The target, a universal stress protein from Actinomycetota: MGYRNVIVGTDGSETAELAVRHAAHLALAFGARLTIVTAFAPQPAAPTDIAEVPEDLKWRITDSAAADERAESAQRIAKELGVKDVRRRTSSGDPAAAIIDVAEDTGGDLIVVGSKGMASPSRFVLGSVPNKVSHHTPCDVMIVHTAS

The starting antibody Fv: VH: DVQLQESGPSLVKPSQTLSLTCSVTGDSSRPPKWSWIRKFPGNRLEYMGYVAYADLTYYNPSLKSRISITRDTSKNQYYLDLNSVTTEDTATYYCANNMRGYWGQGTLVTVSA VL: DIVLTQSPATLSVTPGNSVSLSCRASQSVGENLHWYQQKSHESPRLLIKYADDRLSGIPSRFSGSGSGTDFTLSINSVETEDFGMYFCQQSLYQYQTFGGGTKLEIK

The two are predicted to dock like this:
């Protein structure tokens, strides 16, 4: 009894890395595969439109090469933690859709997402990605509290 | 086990709308994404698009102005509408969750005057 | 658009021999490359997902390899039931494209 394929999304941020580390520890504990998901835009927005892009829209300025580099970095972290089977998947489109699609397509049985909670005292304010994932997920979801 | 069955006309006249239904039975615990894929004479496969959770859709750009994919979750049915067909739309049409390995049997639709 | 080029277009083989089918992508798809078999009058059958993950129920004589732009489906000791069309497909982009196919036929 346990998980066989743990799905975690990353955008390369420090808060996403916390989620990746939690997912890696779970995968290690269950002897499970870890599948790391990143989203990218088929036609990324131009840099001149970038002042301070909200976290849930950063995928719109990310091309596939950048997304794969972020997934490779997360994969290295997971392998250094001892996870033996680490896969990376880059997918075009919205991050929540990408995570759900990969979980559906690979038979993922646990999705791990960061809360991206505000730097406020409320721990119950969810960012866009964990909110969408928790409402539409095909499997169990763990929300890692990543706000401080 | 999931079963998919396409239904609809086998003959459509040019300029009309091709409308197909995919009925899904078996494991109703799921899946939120269903695709339409067609095979032309000569064995060329074309991914047409999907409908997914929250009625999110994706359409192949080559079809974007002509295609609509919708669902009725109460009937567990998924629909393809392809407007303004020509003889070049003659193909075998499949409903599928191809990444999970679920395919209907396919239905041949001929577009002819 | 990502174009998948399969070669050869037709491959004739005597049962018992081994073959390799090639799929080349016009740009990198990472590991997002999948293999299907389609026999006459049947629906496509998914064999391999994500370059090398063989689906449950697929005979072990089928295996996949590759990443990026170059991918191979290998069939060790071809059996008479293996003859038919083989397609590759990419899922890196939502528009998912299929290769033109390789026909595997008896020599």
């Amino acid at each position: 009894m346990g998980y066989r394929n743990v799905i975690v999304g990353t955008d390369g941020s420090e808060t996403a890395e916390l989620a990746v580390r939690h997912a890696a520890h779970l995968a290690l504990a269950f002897g499970a595969r870890l599948t790391i998901v990143t989203a990218f835009a088929p036609q990324p927005a131009a840099p001149t439109d970038i002042a301070e892009v909200p976290e849930d829209l950063k995928w719109r300025i990310t091309d596939s090469a950048a997304a794969d580099e972020r997934a490779e970095s997360a994969q290295r972290i997971a392998k250094e933690l001892g996870v033996k089977d680490v896969r990376r998947r880059t997918s075009s489109g919205d991050p929540a859709a990408a995570i759900i699609d990969v979980a559906e397509d690979t038979g993922g049985d646990l999705i791990v997402v960061g809360s991206k909670g505000m730097a406020s005292p409320s721990r119950f304010v969810l960012g866009s990605v964990p909110n969408k994932v928790s409402h539409h997920t095909p499997c169990d979801v763990m929300i890692v509290h990543t706000a401080s | 086990d999931v079963q998919l069955q396409e239904s609809g006309p086998s003959l459509v006249k040019p300029s009309q709308t091709l409308s197909l239904t995919c009925s899904v039975t078996g494991d109703s615990s799921r899946p939120p994404k269903w695709s339409w894929i067609r095979k032309f004479p000569g064995n060329r496969l074309e991914y047409m698009g999907y409908v997914a959770y929250a009625d999110l859709t994706y359409y192949n750009p080559s079809l974007k102005s002509r295609i609509s994919i919708t669902r009725d979750t109460s009937k567990n049915q998924y629909y393809l509408d392809l407007n303004s067909v020509t003889t070049e739309d003659t193909a075998t049409y499949y409903c599928a969750n191809n990444m999970r390995g679920y395919w209907g049997q396919g239905t041949l639709v001929t577009v002819s005057a | 658009d990502i174009v998948l080029t399969q070669s050869p277009a037709t491959l004739s083989v005597t049962p018992g021999n081994s073959v390799s089918l090639s799929c080349r992508a016009s740009q990198s798809v990472g590991e997002n490359l999948h293999w299907y078999q389609q026999k006459s009058h049947e629906s496509p059958r998914l064999l391999i997902k994500y370059a090398d993950d063989r689906l449950s129920g697929i005979p072990s004589r089928f295996s996949g390899s590759g990443s990026g732009t170059d991918f191979t489906l290998s069939i060790n000791s071809v059996e008479t039931e293996d003859f038919g069309m083989y397609f590759c497909q990419q899922s890196l982009y939502q528009y998912q494209t299929f290769g033109g196919g390789t026909k595997l036929e008896i020599k």

Residues are numbered sequentially along each chain. All structures and binding effects described here were computed rather than measured.

The site had an acidic helix, where target Asp101 and Asp105 formed salt bridges with heavy-chain Lys33, and a basic patch, where target Arg33, Arg87 and Arg89 paired with light-chain carboxylates. Target Ile100 and His136 met CDR-H2, while target Phe40 lay against CDR-L3.

The first design combined heavy-chain Met99Arg and Arg100Asp, and the prediction read as a large loss in affinity. Both original residues had rested against target Asp105, with Arg100 also hydrogen-bonding to the target's Glu104 backbone. The new arginine only grazed the helix, and the aspartate, possibly repelled by it, made no lasting contact.

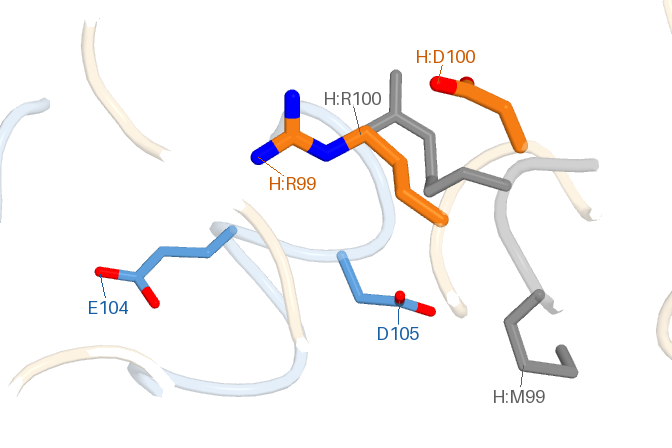
Heavy-chain Met99Arg and Arg100Asp near target Glu104 and Asp105, with the old binder overlaid on the new pose, old side chains gray, new ones orange and target residues blue. Here and below, any dashes link polar atoms that lie close in one sampled model; some don't hold up in repeat predictions, and the text doesn't count them.

Should heavy-chain Tyr53Ser and light-chain Asp53Tyr be made, recognition was expected to deteriorate sharply. The edits removed a ring lying against target Ile100 and His136 and a charge paired with target Arg33 and Arg87. Either loss could have mattered, but the complex could not be modelled reliably.

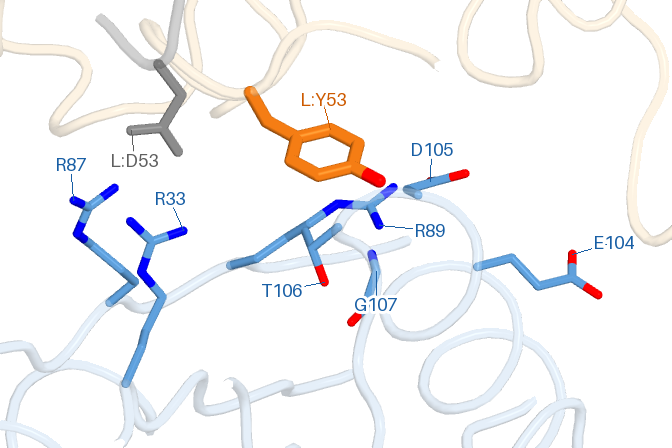
Light-chain Asp53Tyr with target Arg33, Arg87 and Arg89.

In the variant with heavy-chain Tyr53Met and light-chain Asn32His, predicted recognition was far poorer. Methionine kept target His136 but lost Ile100. Histidine packed against target Arg89 and Thr90, which asparagine had only brushed, and bonded to the Thr90 backbone. These mixed changes did not explain so large a drop.

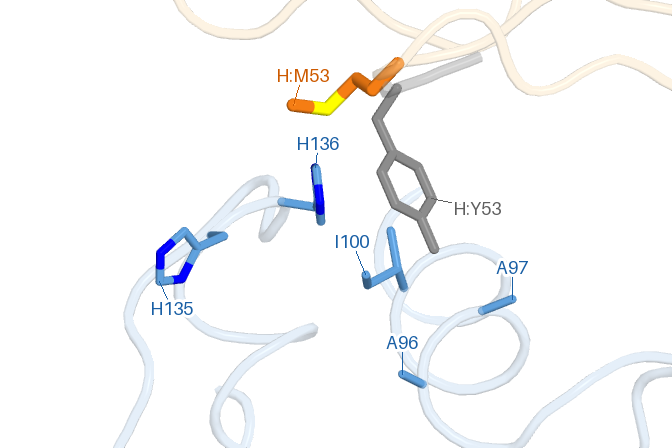
Heavy-chain Tyr53Met beside target Ile100 and His136.

On this prediction, light-chain Tyr50His and Asp52Ser would make binding much weaker. The smaller ring retained target Arg89 but no longer reached Thr106, and serine gave up the salt bridge to target Arg87. Together they probably loosened the hold on the basic patch.

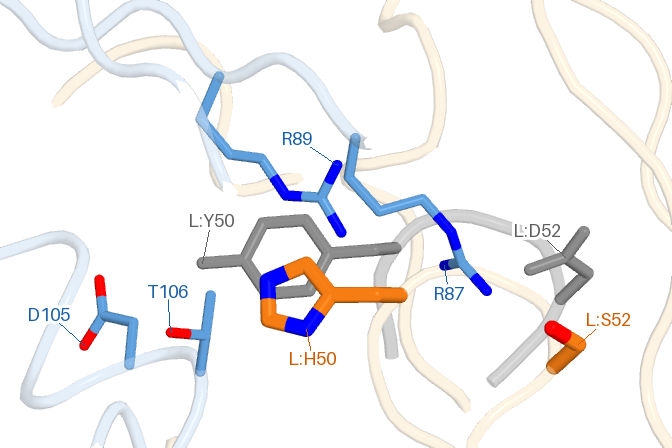
Light-chain Tyr50His and Asp52Ser with target Arg87, Arg89 and Thr106.

My read on heavy-chain Pro32Leu, Tyr53Arg and Arg100Ala with light-chain Leu92His was no real difference in predicted affinity, so the parent sequence stayed. Histidine preserved leucine's contacts and added hydrogen bonds to target Ser64 and Ser92. In the heavy chain, Arg53 held target His136 without Ile100, Ala100 left the acidic helix, and position 32 still skimmed target Glu104. Gains and losses may have cancelled.

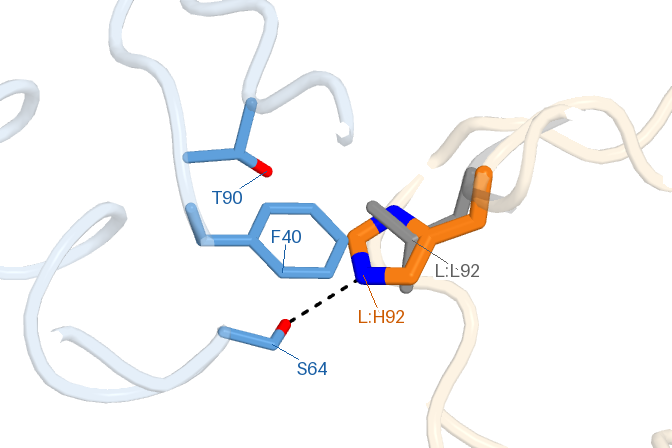
Light-chain Leu92His among target Phe40, Ser64 and Thr90.

With heavy-chain Tyr53Asp and light-chain Tyr93Phe, recognition was expected to deteriorate. Aspartate lost target Ile100 and scarcely reached His136, plausibly being too short and polar for that surface. Phenylalanine stayed on target Phe40 but exchanged Pro42 for Ser64.

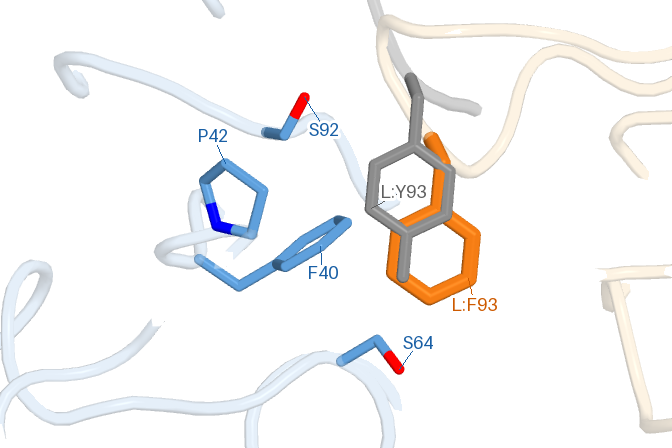
Light-chain Tyr93Phe with target Phe40, Pro42 and Ser64.

In the design with light-chain Asp53Glu and Leu92Asn, modelled recognition was better. The longer glutamate kept the salt bridges to target Arg33 and Arg87 and also reached Arg89. Asparagine retained leucine's contact with target Phe40 and its backbone bond to Ser92, while replacing packing against target Thr90 with hydrogen bonds to Thr90 and Ser64. Either edit could have helped, and both entered the parent sequence.

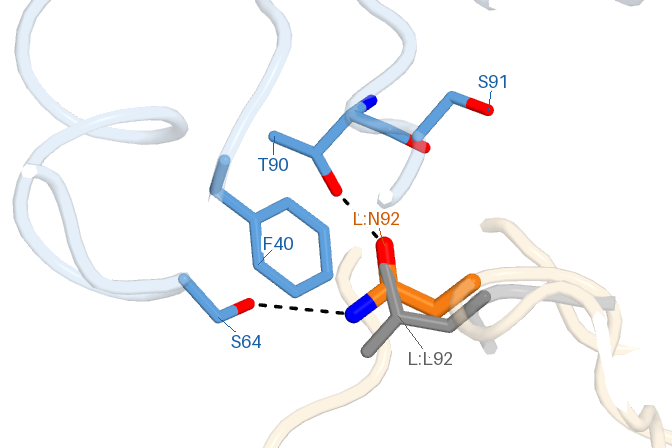
Light-chain Leu92Asn among target Phe40, Ser64 and Thr90.

Heavy-chain Tyr53Asn and Arg100Lys were predicted to make binding weaker than in this new parent sequence. Asparagine lost the ring's contacts with target Ile100 and His136. Lysine maintained the bond to the target's Glu104 backbone but no longer lay against Asp105, so reduced packing was a plausible cause.

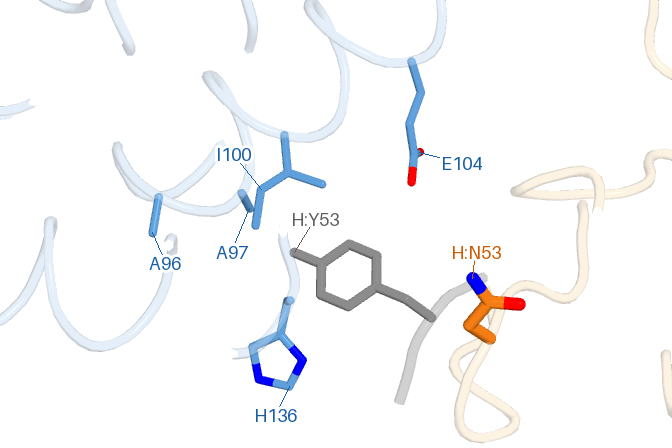
Heavy-chain Tyr53Asn near target Ile100 and His136.

For light-chain Lys49Leu and Tyr93Glu, my read of the prediction was a loss in affinity. Leucine could not replace the framework lysine's hydrogen bond to the target's Asp105 backbone. Glutamate surrendered the aromatic packing against target Phe40 and Pro42, and neighbouring light-chain Asn92 lost its backbone bond to target Ser92.

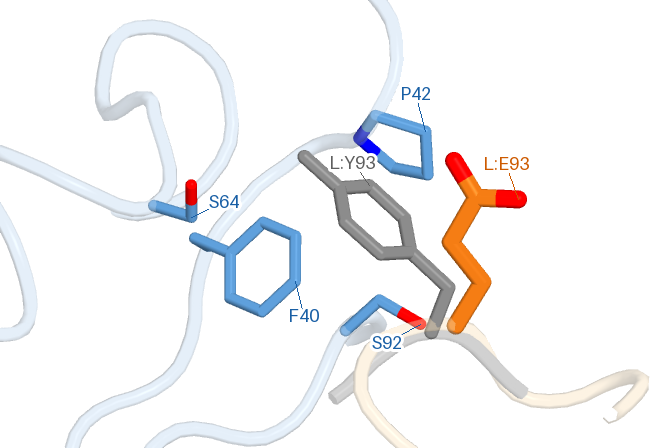
Light-chain Tyr93Glu with target Phe40, Pro42 and Ser92.

Should heavy-chain Arg30Glu and Leu56Trp be made, recognition was expected to improve. Position 30 lost only a glancing contact with target Pro138. Where leucine had made no stable contact, tryptophan covered target Ala97, Ile100 and His136, and burying that largely nonpolar surface may have helped. Heavy-chain Tyr53 shifted from target Ile100 to Thr137, and heavy-chain Tyr50 gained a hydrogen bond to target Asp101. Both edits were carried forward.

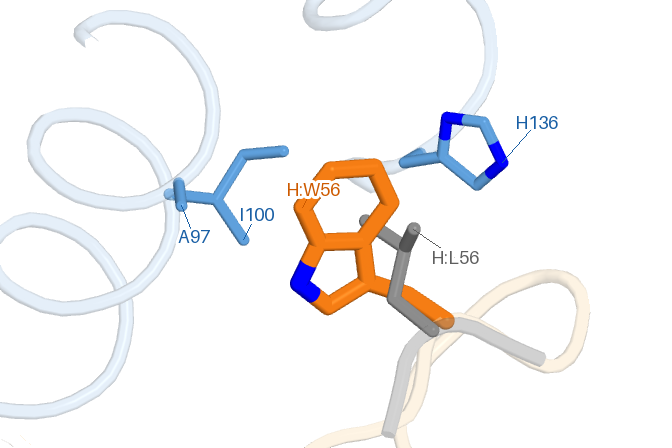
Heavy-chain Leu56Trp with target Ala97, Ile100 and His136, the old binder overlaid on the new pose.

In the variant with heavy-chain Arg100Asp and light-chain Tyr50Phe, computed recognition was far poorer. No dependable arrangement emerged to explain it. A carboxylate replacing the arginine beside target Glu104 and Asp105 might have been repelled, though the ring against target Arg89 and Thr106 also lost its hydroxyl.

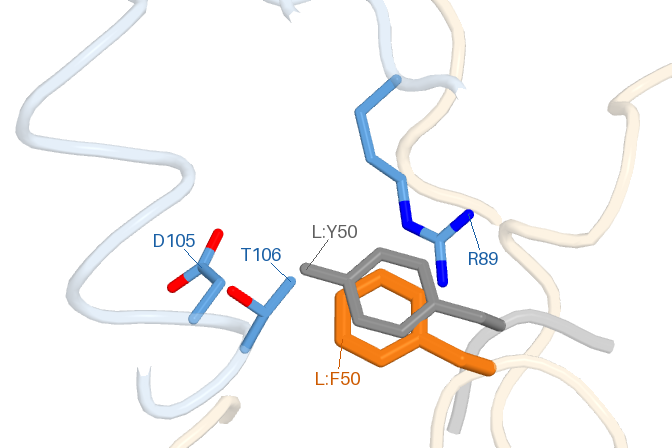
Light-chain Tyr50Phe near target Arg89, Asp105 and Thr106.

As modelled, heavy-chain Arg100Tyr with light-chain Glu31Gly, Lys49Glu and Asn92Thr would make binding much weaker. The replaced residues had engaged the acidic helix, target Arg89 and the surface around target Ser64. The Fv's placement was uncertain, so disrupted charge pairing was only a possible explanation.

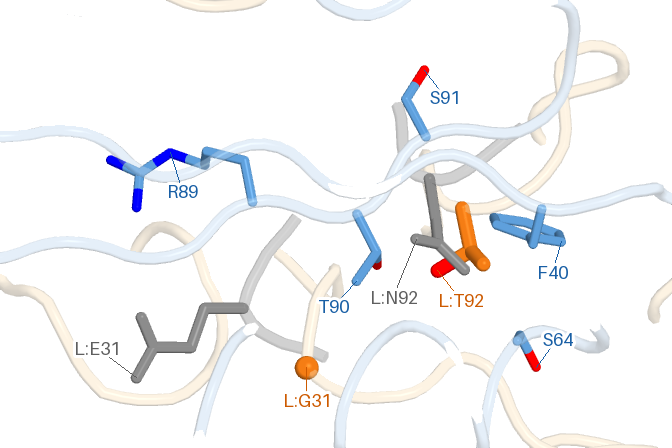
Light-chain Asn92Thr and Glu31Gly with target Phe40, Ser64, Arg89 and Thr90.

My read on heavy-chain Ala52Arg and Met99Leu with light-chain Gly30His and Gln96Arg was a gain in predicted affinity. Previously unengaged positions joined the interface. Heavy-chain Arg52 formed salt bridges with target Asp101 and Glu104, and light-chain Arg96 with target Asp105. Light-chain His30 hydrogen-bonded to target Ser64 and leaned on Asp68 and Thr90. Leucine kept methionine's contact with target Asp105, although heavy-chain Arg100 lost its bond to the target backbone. Added positive charge probably suited the acidic helix, but no edit was tested alone. All four joined the parent sequence.

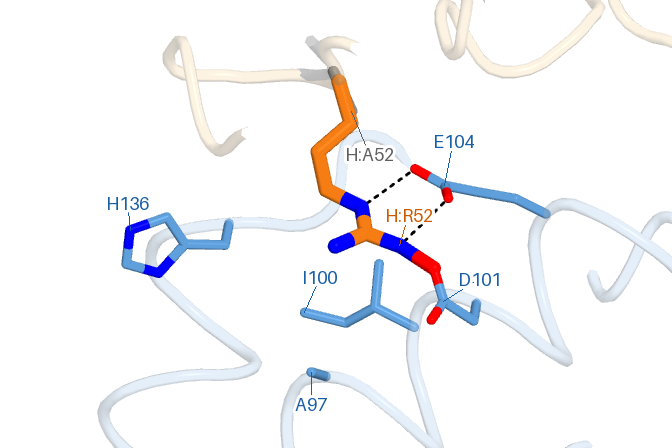
Heavy-chain Ala52Arg with target Ile100, Asp101 and Glu104.

With heavy-chain Tyr53Phe and light-chain Tyr50Arg, recognition was expected to deteriorate greatly. The heavy-chain tyrosine had covered target His136, Thr137 and Pro138, and the light-chain tyrosine target Arg89 and Thr106. An arginine facing the basic patch might have been repelled, but there was no trustworthy model of the complex to check.

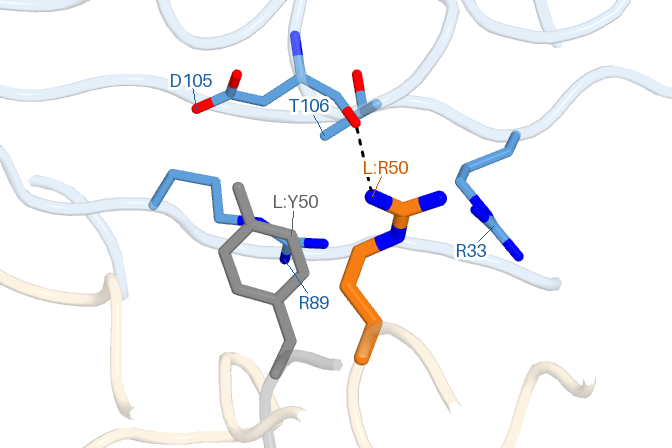
Light-chain Tyr50Arg near target Arg33, Arg89 and Thr106.

The best design overall: VH: DVQLQESGPSLVKPSQTLSLTCSVTGDSSEPPKWSWIRKFPGNRLEYMGYVRYADWTYYNPSLKSRISITRDTSKNQYYLDLNSVTTEDTATYYCANNLRGYWGQGTLVTVSA VL: DIVLTQSPATLSVTPGNSVSLSCRASQSVHENLHWYQQKSHESPRLLIKYADERLSGIPSRFSGSGSGTDFTLSINSVETEDFGMYFCQQSNYQYRTFGGGTKLEIK

It carried heavy-chain Arg30Glu, Ala52Arg, Leu56Trp and Met99Leu, and light-chain Gly30His, Asp53Glu, Leu92Asn and Gln96Arg. Its interface was confidently modelled, and its predicted binding was far better than at the start.

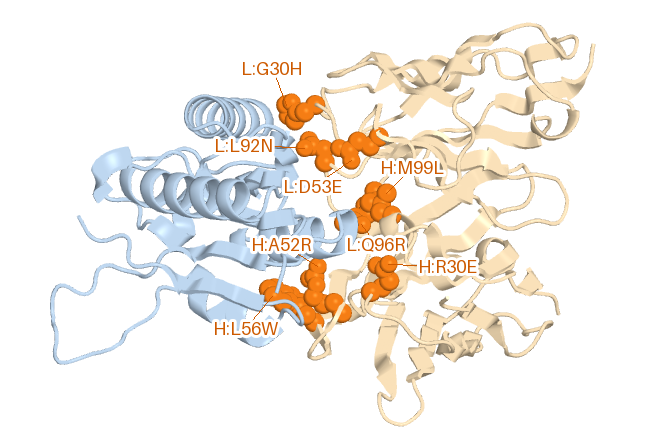
The whole final complex, with the target pale blue, the binder pale orange and side chains that differ from the start as orange spheres.

Against this target, the predictions favored matching each charged patch. The acidic helix suited positive side chains at heavy-chain 33 and 52 and light-chain 96, with light-chain Lys49 bonding to its backbone. The basic patch suited glutamates at light-chain 31 and 53, alongside light-chain Tyr50. Aromatic rings were favored at heavy-chain 53 and 56, around target Ile100 and His136, and at light-chain 93 against target Phe40. Hydrogen-bonding side chains at light-chain 30 and 92 suited the surface around target Ser64 and Thr90.

The predictions argued against acids at heavy-chain 100 or light-chain 49 and 93, small polar residues at heavy-chain 53, replacing light-chain Tyr50, and removing carboxylates that faced the basic patch. Because edits always came in combination, each single-position preference remained an inference.